The target was a DUF3791 domain-containing protein from Bacteroidales.

Target sequence: MTPIHDEAYHAILEAKYARIINEISQMHSVSLEDAMDIFYNSPLLPLLEEGVADLHCRSDKYLAEEIWREQGQGTGMK

Starting antibody Fv, numbered sequentially along each chain: VH: QVQLQQPGAELVKPGASVKVSCKASGYISDLGTWYWVKQRPGQGLEWIGRIITVIDETNYNQKFKGKATLTVDKSSSTAYMQLSSLTSEDSAVYYCAIKGNDDDGDSEYWGQGTSVTVSS VL: DIVMTQSQKFMSTSVGDRVSVTCKASQNVRRFVAWYQQKPGQSPKALIYSASSRHSGVPDRFTGSGSGTDFTLTISNVQSEDLAEYFCQQALGNPYTFGAGTKLELK

Modelled complex:
Amino acid sequence: MTPIHDEAYHAILEAKYARIINEISQMHSVSLEDAMDIFYNSPLLPLLEEGVADLHCRSDKYLAEEIWREQGQGTGMK
Amino acid sequence: QVQLQQPGAELVKPGASVKVSCKASGYISDLGTWYWVKQRPGQGLEWIGRIITVIDETNYNQKFKGKATLTVDKSSSTAYMQLSSLTSEDSAVYYCAIKGNDDDGDSEYWGQGTSVTVSS
Amino acid sequence: DIVMTQSQKFMSTSVGDRVSVTCKASQNVRRFVAWYQQKPGQSPKALIYSASSRHSGVPDRFTGSGSGTDFTLTISNVQSEDLAEYFCQQALGNPYTFGAGTKLELK
Repeated sequence: MTPIHDEAYHAILEAKYARIINEISQMHSVSLEDAMDIFYNSPLLPLLEEGVADLHCRSDKYLAEEIWREQGQGTGMK
Repeated sequence: QVQLQQPGAELVKPGASVKVSCKASGYISDLGTWYWVKQRPGQGLEWIGRIITVIDETNYNQKFKGKATLTVDKSSSTAYMQLSSLTSEDSAVYYCAIKGNDDDGDSEYWGQGTSVTVSS
Repeated sequence: DIVMTQSQKFMSTSVGDRVSVTCKASQNVRRFVAWYQQKPGQSPKALIYSASSRHSGVPDRFTGSGSGTDFTLTISNVQSEDLAEYFCQQALGNPYTFGAGTKLELK
């Protein structure tokens, strides 16, 4: 266990998550609360957390759009 | 906008080790990630592993565990790959690459390659 | 390891043609496929990420498509500078494996 390394990585990722949430809100004109719900319910979030596909280094705008697109493909339209 | 500089060639003896450098010029984004690729003539491309610079986290192709060691010197923006216990199978061109992003989108830059020759 | 199969090793083409390079993954890799171009004596150049997203500076005659297991790089209006080798790569599972390549030749 190396909590110090994990702590630094999580802090950087937490800041990135906040920026992605803000991008969802701005790009798609939804409240920050709704953007947070979309982000934290996204099937991409576990992949981003694990750095699958090098997603951790993708731009905030790319990830915001991908998360939005995946939401529309799963649920969110009735 | 980022350029990666590698040495052109390294000549080494079997059983020795070699440390290949990859120096970046320009901005590297927050979670910029370096990776290394091996190319032998006619053998295609093999992903060796990656390192996430800010936390020194590495992920290796299992084939290269024990063979390759990836490190980064953040102060000089230089990545290193050390290859150990060299054999003729390690003779190849080795590329470094870096993934990141900027305001215009996602980016990926490649070095020109280092030709490693293992000779007796 | 996830195998990426490029069934055509060579493709002959002429300037102005439309060609498609295919790549099949041995299992579902979602959209996590990249395409690279490599010219003789040069390093690979990144063209496409995430199946269809074009890197900056890549001409829009390069189009990536597909998801799951079947992926295609389409080059419309082929130019002489497009004569190169093309590799797909999956990035869902470690190791991030490449296809064996498809050489695009003038004929």

Nothing was measured in the laboratory, and all structures and outcomes below were computed predictions.

## Design 1: VH position 57

VH Glu57Ile, in CDR-H2, was predicted to be very harmful. The glutamate had no stable contact with the target, yet with isoleucine the Fv could no longer be placed with confidence. The contacts did not explain this, although the site may have favored a polar side chain. The starting design remained the parent.

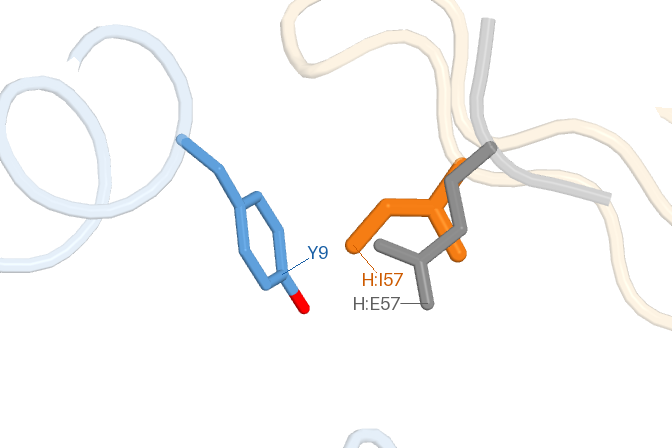
VH Glu57Ile is overlaid on the parent's pose near target Tyr9, with the old side chain in gray, the new one in orange and the target in blue. These views use one predicted model apiece and draw its polar contacts as dashes; the text goes by what most predictions agree on, which may be fewer bonds.

## Design 2: VH position 106

The CDR-H3 substitution VH Asp106Glu was predicted to be harmless, with essentially no change in binding. Aspartate only grazed target Arg58, and the longer glutamate kept the charge but found no lasting partner. Little appeared to depend on that marginal contact, and the parent was retained.

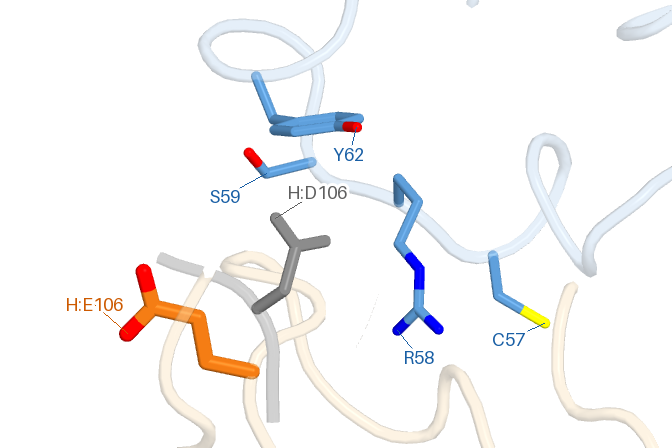
VH Asp106Glu is shown with target Cys57, Arg58, Ser59 and Tyr62.

## Design 3: VL positions 50 and 53

VL Ser50Arg/Ser53His, in CDR-L2, was expected to reduce affinity. Like the serine, VL Arg50 hydrogen-bonded to and packed against target Tyr62, and it added salt bridges to target Glu66 and Glu70. VL His53 rested on the same tyrosine, which Ser53 had hardly reached. Elsewhere, VH Lys99 lost its packing against target Cys57. The local contacts looked richer and so did not explain the decline. Neither substitution was kept.

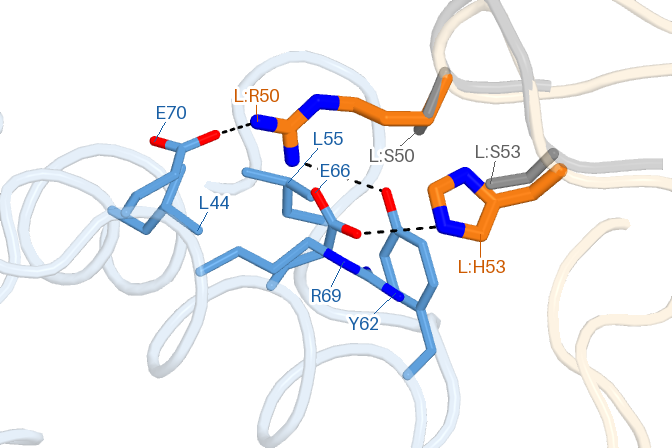
VL Ser50Arg/Ser53His is shown with target Tyr62, Glu66, Arg69 and Glu70.

## Design 4: VH position 57

With VH Glu57Tyr, the Fv was predicted to bind far worse, and the design was discarded. As with isoleucine, replacing a glutamate that had no steady target partner left no reliable binding arrangement. An aromatic ring thus seemed no more suitable here than a branched aliphatic group, for reasons the contacts did not reveal.

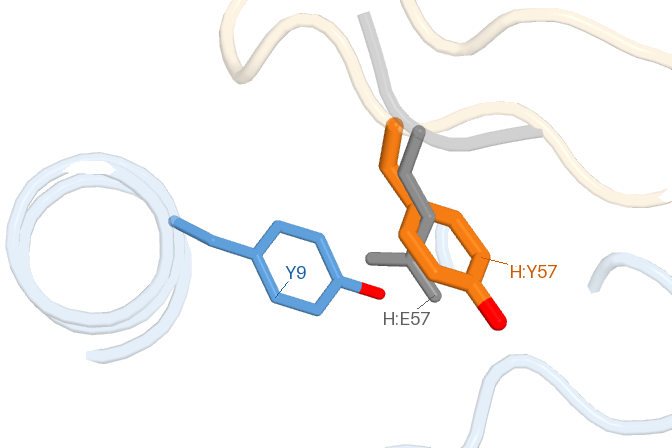
VH Glu57Tyr is overlaid on the parent's pose near target Tyr9.

## Design 5: VH positions 52 and 106

VH Ile52Phe/Asp106Ser, spanning CDR-H2 and CDR-H3, was predicted to be harmful and was not adopted. VH Ile52 had packed against target Tyr9 and His56, whereas phenylalanine kept only His56. VH Ser106 brushed target Arg58 much as the aspartate had. VL Arg31 gained a salt bridge to target Glu70, while VH Lys99 lost contact with target Cys57. The lost tyrosine packing was a plausible cause, but this design could not separate the substitutions.

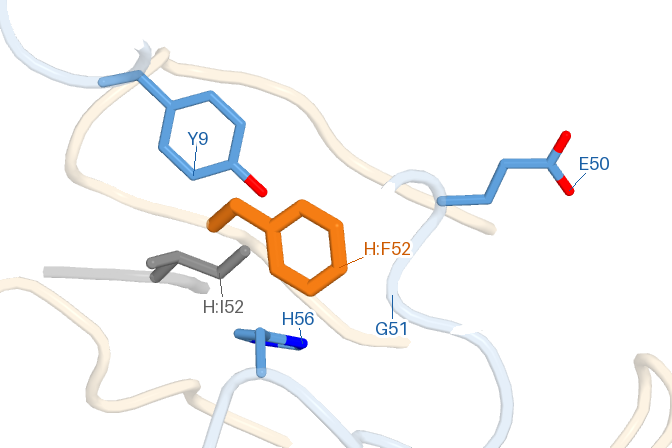
VH Ile52Phe is shown with target Tyr9, Glu50, Gly51 and His56.

## Design 6: VH positions 31 and 33

The CDR-H1 pair VH Leu31Met/Thr33Trp was expected to reduce affinity sharply. Leucine had packed against target Tyr9, Ile12 and His56, but methionine only skimmed the surface. Tryptophan lay against target Asp54 and Cys57 and gave up the threonine's hydrogen bond to target His56.

The Fv also shifted. VH Arg50 lost its hydrogen bond to the target Gly51 backbone, and VH Ile52 moved from target His56 to Cys57. VH Glu57 gained a hydrogen bond to target His56 but approached the like-charged target Asp54. The bulky indole may have forced this rearrangement, although it was not tested alone. The parent was retained.

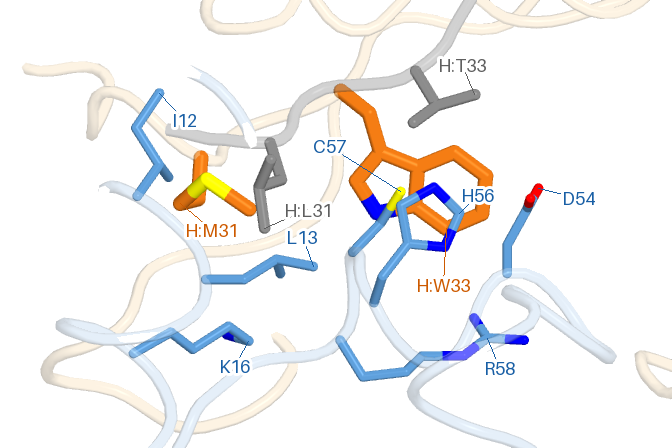
VH Leu31Met/Thr33Trp is shown with target Ile12, Lys16, Asp54, His56 and Cys57.

## Design 7: VH position 50

The design carrying VH Arg50Ser, in CDR-H2, was predicted to bind worse and was set aside. Arginine had formed a salt bridge with target Asp54 and a hydrogen bond to the target Gly51 backbone, while serine made no stable contact. VH Lys99 and VL Ala91 also lost packing against target Asp54 and Ala53, respectively. A new hydrogen bond from VH Tyr35 to target Asp54 apparently could not replace the reach and positive charge of arginine.

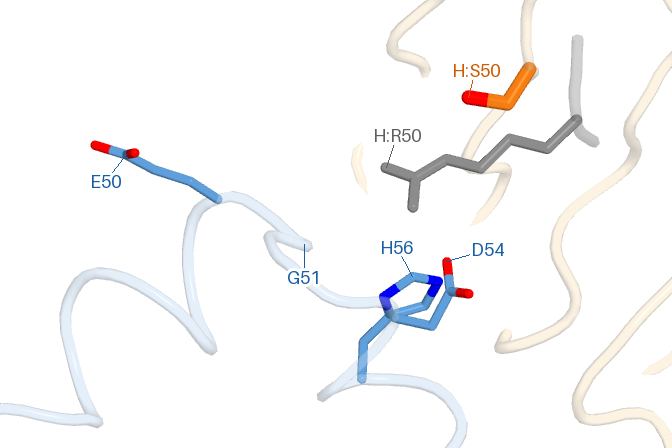
VH Arg50Ser is shown with target Glu50, Gly51, Asp54 and His56.

## Design 8: VL positions 31 and 32

VL Arg31Leu/Phe32Asn, in CDR-L1, was predicted to be strongly harmful. Leucine removed a positive charge near target Arg69 but made no lasting contact. VL Phe32 had covered target Leu47, Ala53 and Leu55, whereas the small, polar asparagine scarcely reached Ala53. VL Ala91 also lost its packing and backbone hydrogen bond with that alanine. Uncovering this hydrophobic patch probably outweighed both the relief of repulsion and some new packing elsewhere, though the substitutions were not isolated. Neither was carried forward.

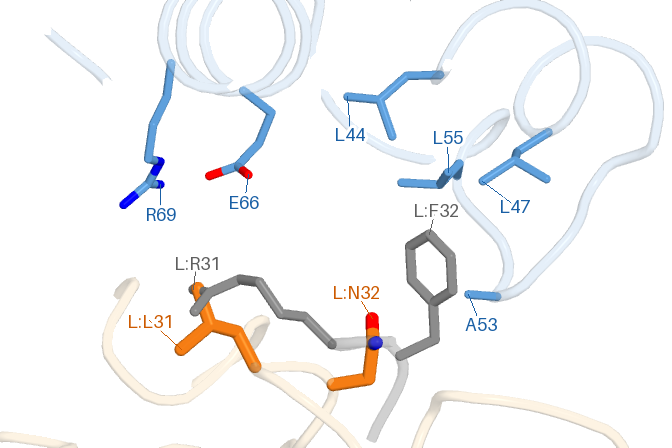
VL Arg31Leu/Phe32Asn is shown with target Leu47, Ala53, Leu55 and Arg69.

## Design 9: VL position 30

VL Arg30Leu, in CDR-L1, was expected to enhance affinity. It exchanged a salt bridge with target Glu70 for packing against target Gly76 and Met77 in the C-terminal loop. Across the interface, VH Leu31, Ile55 and Asp106 gained packing against target Leu13, Asp6 and Ser59, respectively. Surface salt bridges often contribute little because water competes for the charges, so nonpolar contact may have been worth more here. This design became the parent.

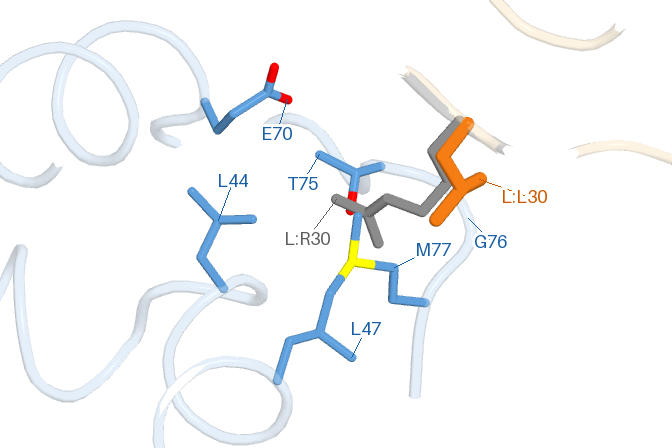
VL Arg30Leu is shown with target Glu70, Thr75, Gly76 and Met77.

## Design 10: VL position 96

With VL Tyr96Arg, in CDR-L3, the Fv was predicted to bind about as well as the new parent. The tyrosine's hydrogen bond to the target Ala53 backbone gave way to a salt bridge with target Asp54. Meanwhile, VL Leu30 lost contact with target Gly76, and VL Phe32 with target Leu47. Gains and losses appeared to cancel, and tyrosine was kept.

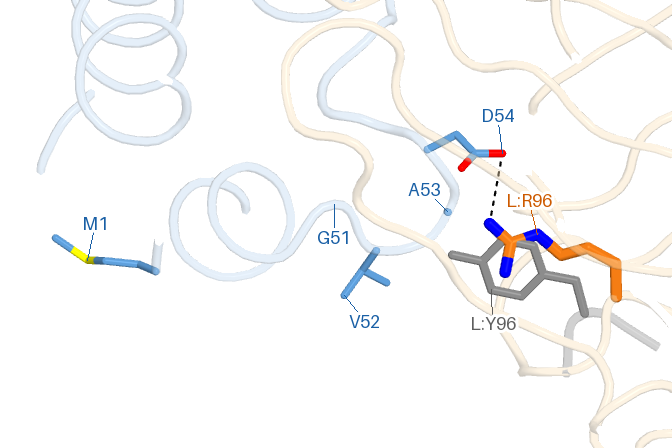
VL Tyr96Arg is shown with target Gly51, Val52, Ala53 and Asp54.

## Design 11: VH position 57 and VL position 32

VH Glu57Phe/VL Phe32Trp was expected to reduce affinity greatly and was rejected. In this parent, VH Glu57 lay against target Ile4, and VL Phe32 against target Leu47, Ala53, Leu55 and Met77. The variant gave no dependable complex from which to read new contacts. It resembled the earlier hydrophobic replacements of VH Glu57, so the tryptophan's own effect remained unknown.

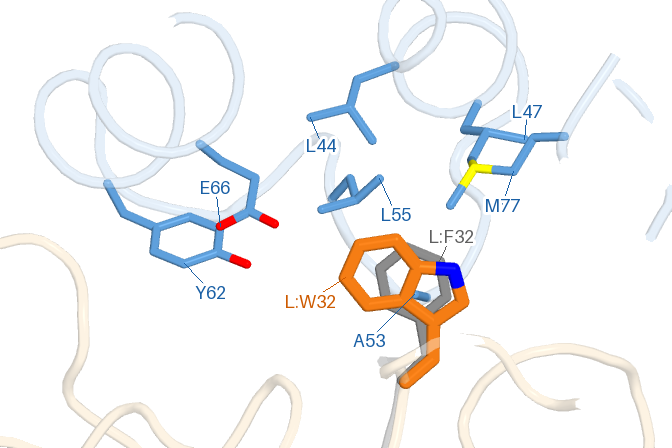
VL Phe32Trp is overlaid on the parent's pose with target Leu47, Ala53, Leu55 and Met77.

## Design 12: VH position 52

On its own, VH Ile52Phe was predicted to be harmful. Phenylalanine again kept the contact with target His56 and lost that with target Tyr9. In addition, VH Leu31 came away from target Tyr9 and Leu13, and VL Leu30 from target Gly76. The larger, flat ring presumably fitted less well than isoleucine, which suggested that it had also contributed to the result of design 5. The parent was unchanged.

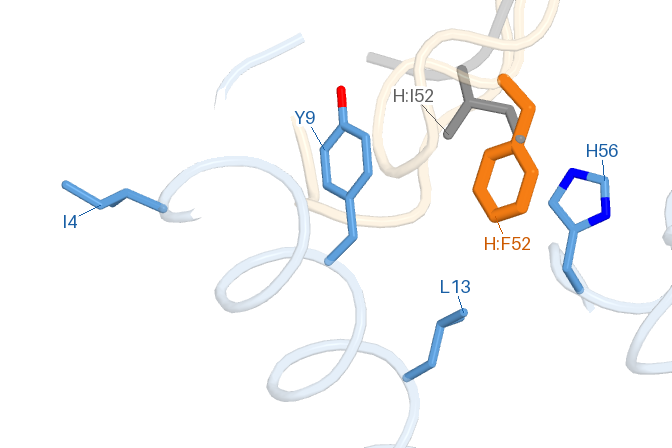
VH Ile52Phe is shown with target Ile4, Tyr9, Leu13 and His56.

## Design 13: VH position 50 and VL position 92

The combination VH Arg50Ser/VL Leu92Glu was predicted to bind worse and was dropped. Serine again forfeited the arginine's bonds to target Gly51 and Asp54. In CDR-L3, glutamate made only glancing contact with target Val52, as leucine had. Packing elsewhere was both gained and lost, and VH Lys99 no longer sat near the like-charged target Arg58. Given design 7, removal of the arginine was the likelier cause.

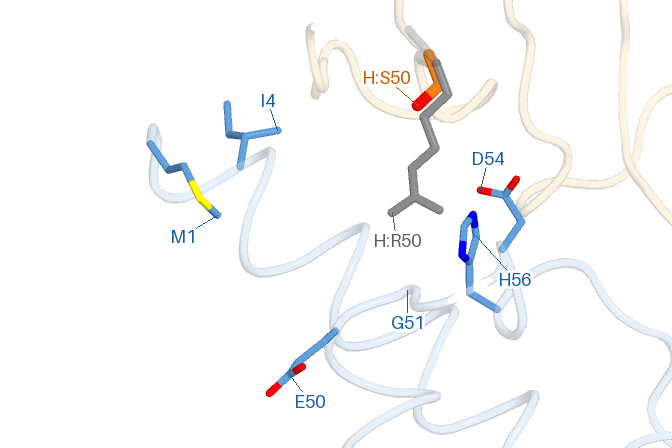
VH Arg50Ser is shown with target Ile4, Gly51, Asp54 and His56.

## Design 14: VH position 59 and VL position 96

VH Asn59Tyr/VL Tyr96Ile was expected to reduce affinity. In CDR-H2, VH Asn59 had only brushed target Met1, and its replacement hydrogen-bonded to the target Glu50 backbone. VL Ile96 lacked the polar group that had engaged the target Ala53 backbone and made no stable contact.

The Fv shifted, gaining hydrogen bonds to target Asp54 and Arg58. However, VH Arg50 lost its salt bridge, and VH Leu31 its packing against target Tyr9 and Leu13. Either substitution could have driven the movement, and neither was kept.

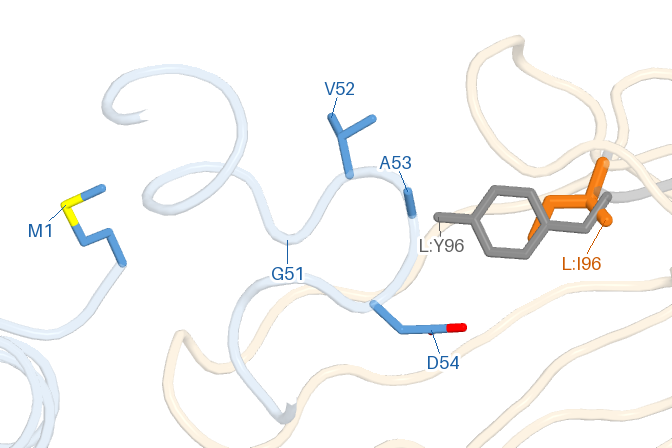
VL Tyr96Ile is shown with target Gly51, Val52, Ala53 and Asp54.

## Design 15: VH position 50 and VL position 49

With VH Arg50Tyr/VL Tyr49Ile, the Fv was predicted to bind much worse, and the parent stood. VH Tyr50 packed against target His56 but lacked the arginine's bonds to target Gly51 and Asp54, and VH Tyr35 again engaged that aspartate. In the framework, VL Ile49 still contacted target Arg58 and Tyr62, as tyrosine had. Losing the arginine probably contributed, but the contacts did not show why the decline was larger than with serine.

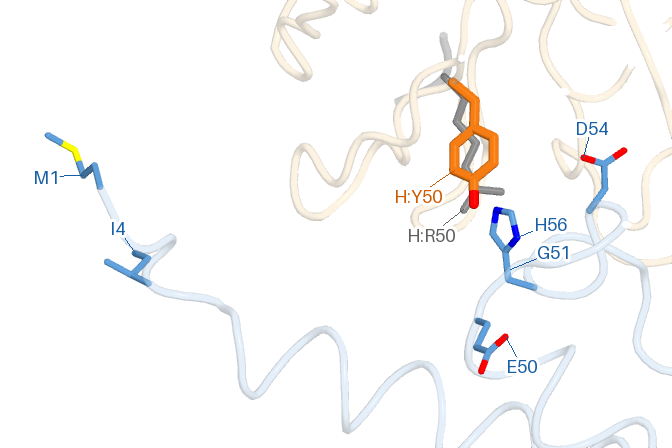
VH Arg50Tyr is shown with target Glu50, Gly51, Asp54 and His56.

## Design 16: VH position 57 and VL position 31

VH Glu57Lys/VL Arg31Phe was predicted to be helpful, and both substitutions were carried forward. VL Arg31 had formed a salt bridge with target Glu66 while lying near the like-charged target Arg69. Phenylalanine instead packed against target Leu44, Glu66 and Met77. VH Lys57 gave up the glutamate's contact with target Ile4 and found no steady partner, and VH Ile55 lost target Asp6.

Added nonpolar packing and relief of repulsion offered a plausible explanation, but neither substitution was tested alone. The result did suggest that VH position 57 could accommodate either charge.

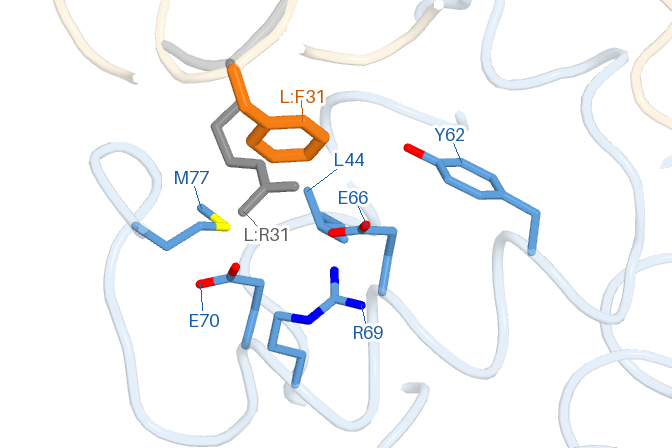
VL Arg31Phe is shown with target Leu44, Glu66, Arg69 and Met77.

## Final design and target preferences

Design 16 was the best overall, carrying VH Glu57Lys and VL Arg30Leu/Arg31Phe. It was predicted to bind far better than the starting Fv, and its interface was modelled with confidence. In this complex VL Leu30 rested on target Thr75, and VH Asp106 hydrogen-bonded to target Ser59.

Final sequence: VH: QVQLQQPGAELVKPGASVKVSCKASGYISDLGTWYWVKQRPGQGLEWIGRIITVIDKTNYNQKFKGKATLTVDKSSSTAYMQLSSLTSEDSAVYYCAIKGNDDDGDSEYWGQGTSVTVSS VL: DIVMTQSQKFMSTSVGDRVSVTCKASQNVLFFVAWYQQKPGQSPKALIYSASSRHSGVPDRFTGSGSGTDFTLTISNVQSEDLAEYFCQQALGNPYTFGAGTKLELK

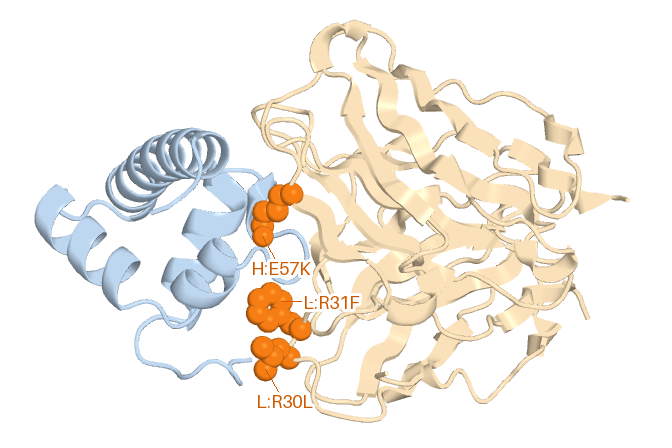
The final complex is shown with the target in pale blue, the Fv in pale orange and the side chains that differ from the start as orange spheres.

At the target's Gly51 to Asp54 loop, the predictions favored positive charge and hydrogen bonding. VH Arg50 and Lys99 paired with target Asp54, and VL Ala91 bonded backbone to backbone with target Ala53. VL position 96 accepted tyrosine or arginine, both long hydrogen-bond donors.

On either side, the predictions favored hydrophobic packing. Aliphatic VH Leu31, Ile52, Val54 and Ile55 covered the target helix bearing Tyr9 and Ile12, while the small VH Thr33 hydrogen-bonded to target His56. VL Leu30, Phe31 and Phe32 covered target Leu44, Leu47, Leu55 and the C-terminal loop, and VL Tyr49 and Ser50 held target Tyr62.

The predictions disfavored removing VH Arg50, placing phenylalanine at VH position 52, and putting hydrophobic or aromatic residues at VH position 57. On the weaker evidence of paired substitutions, they also disfavored bulk at VH position 33 and a small polar residue at VL position 32. Near target Glu66 and Glu70, they favored designs that added nonpolar contact over those that relied on arginine salt bridges.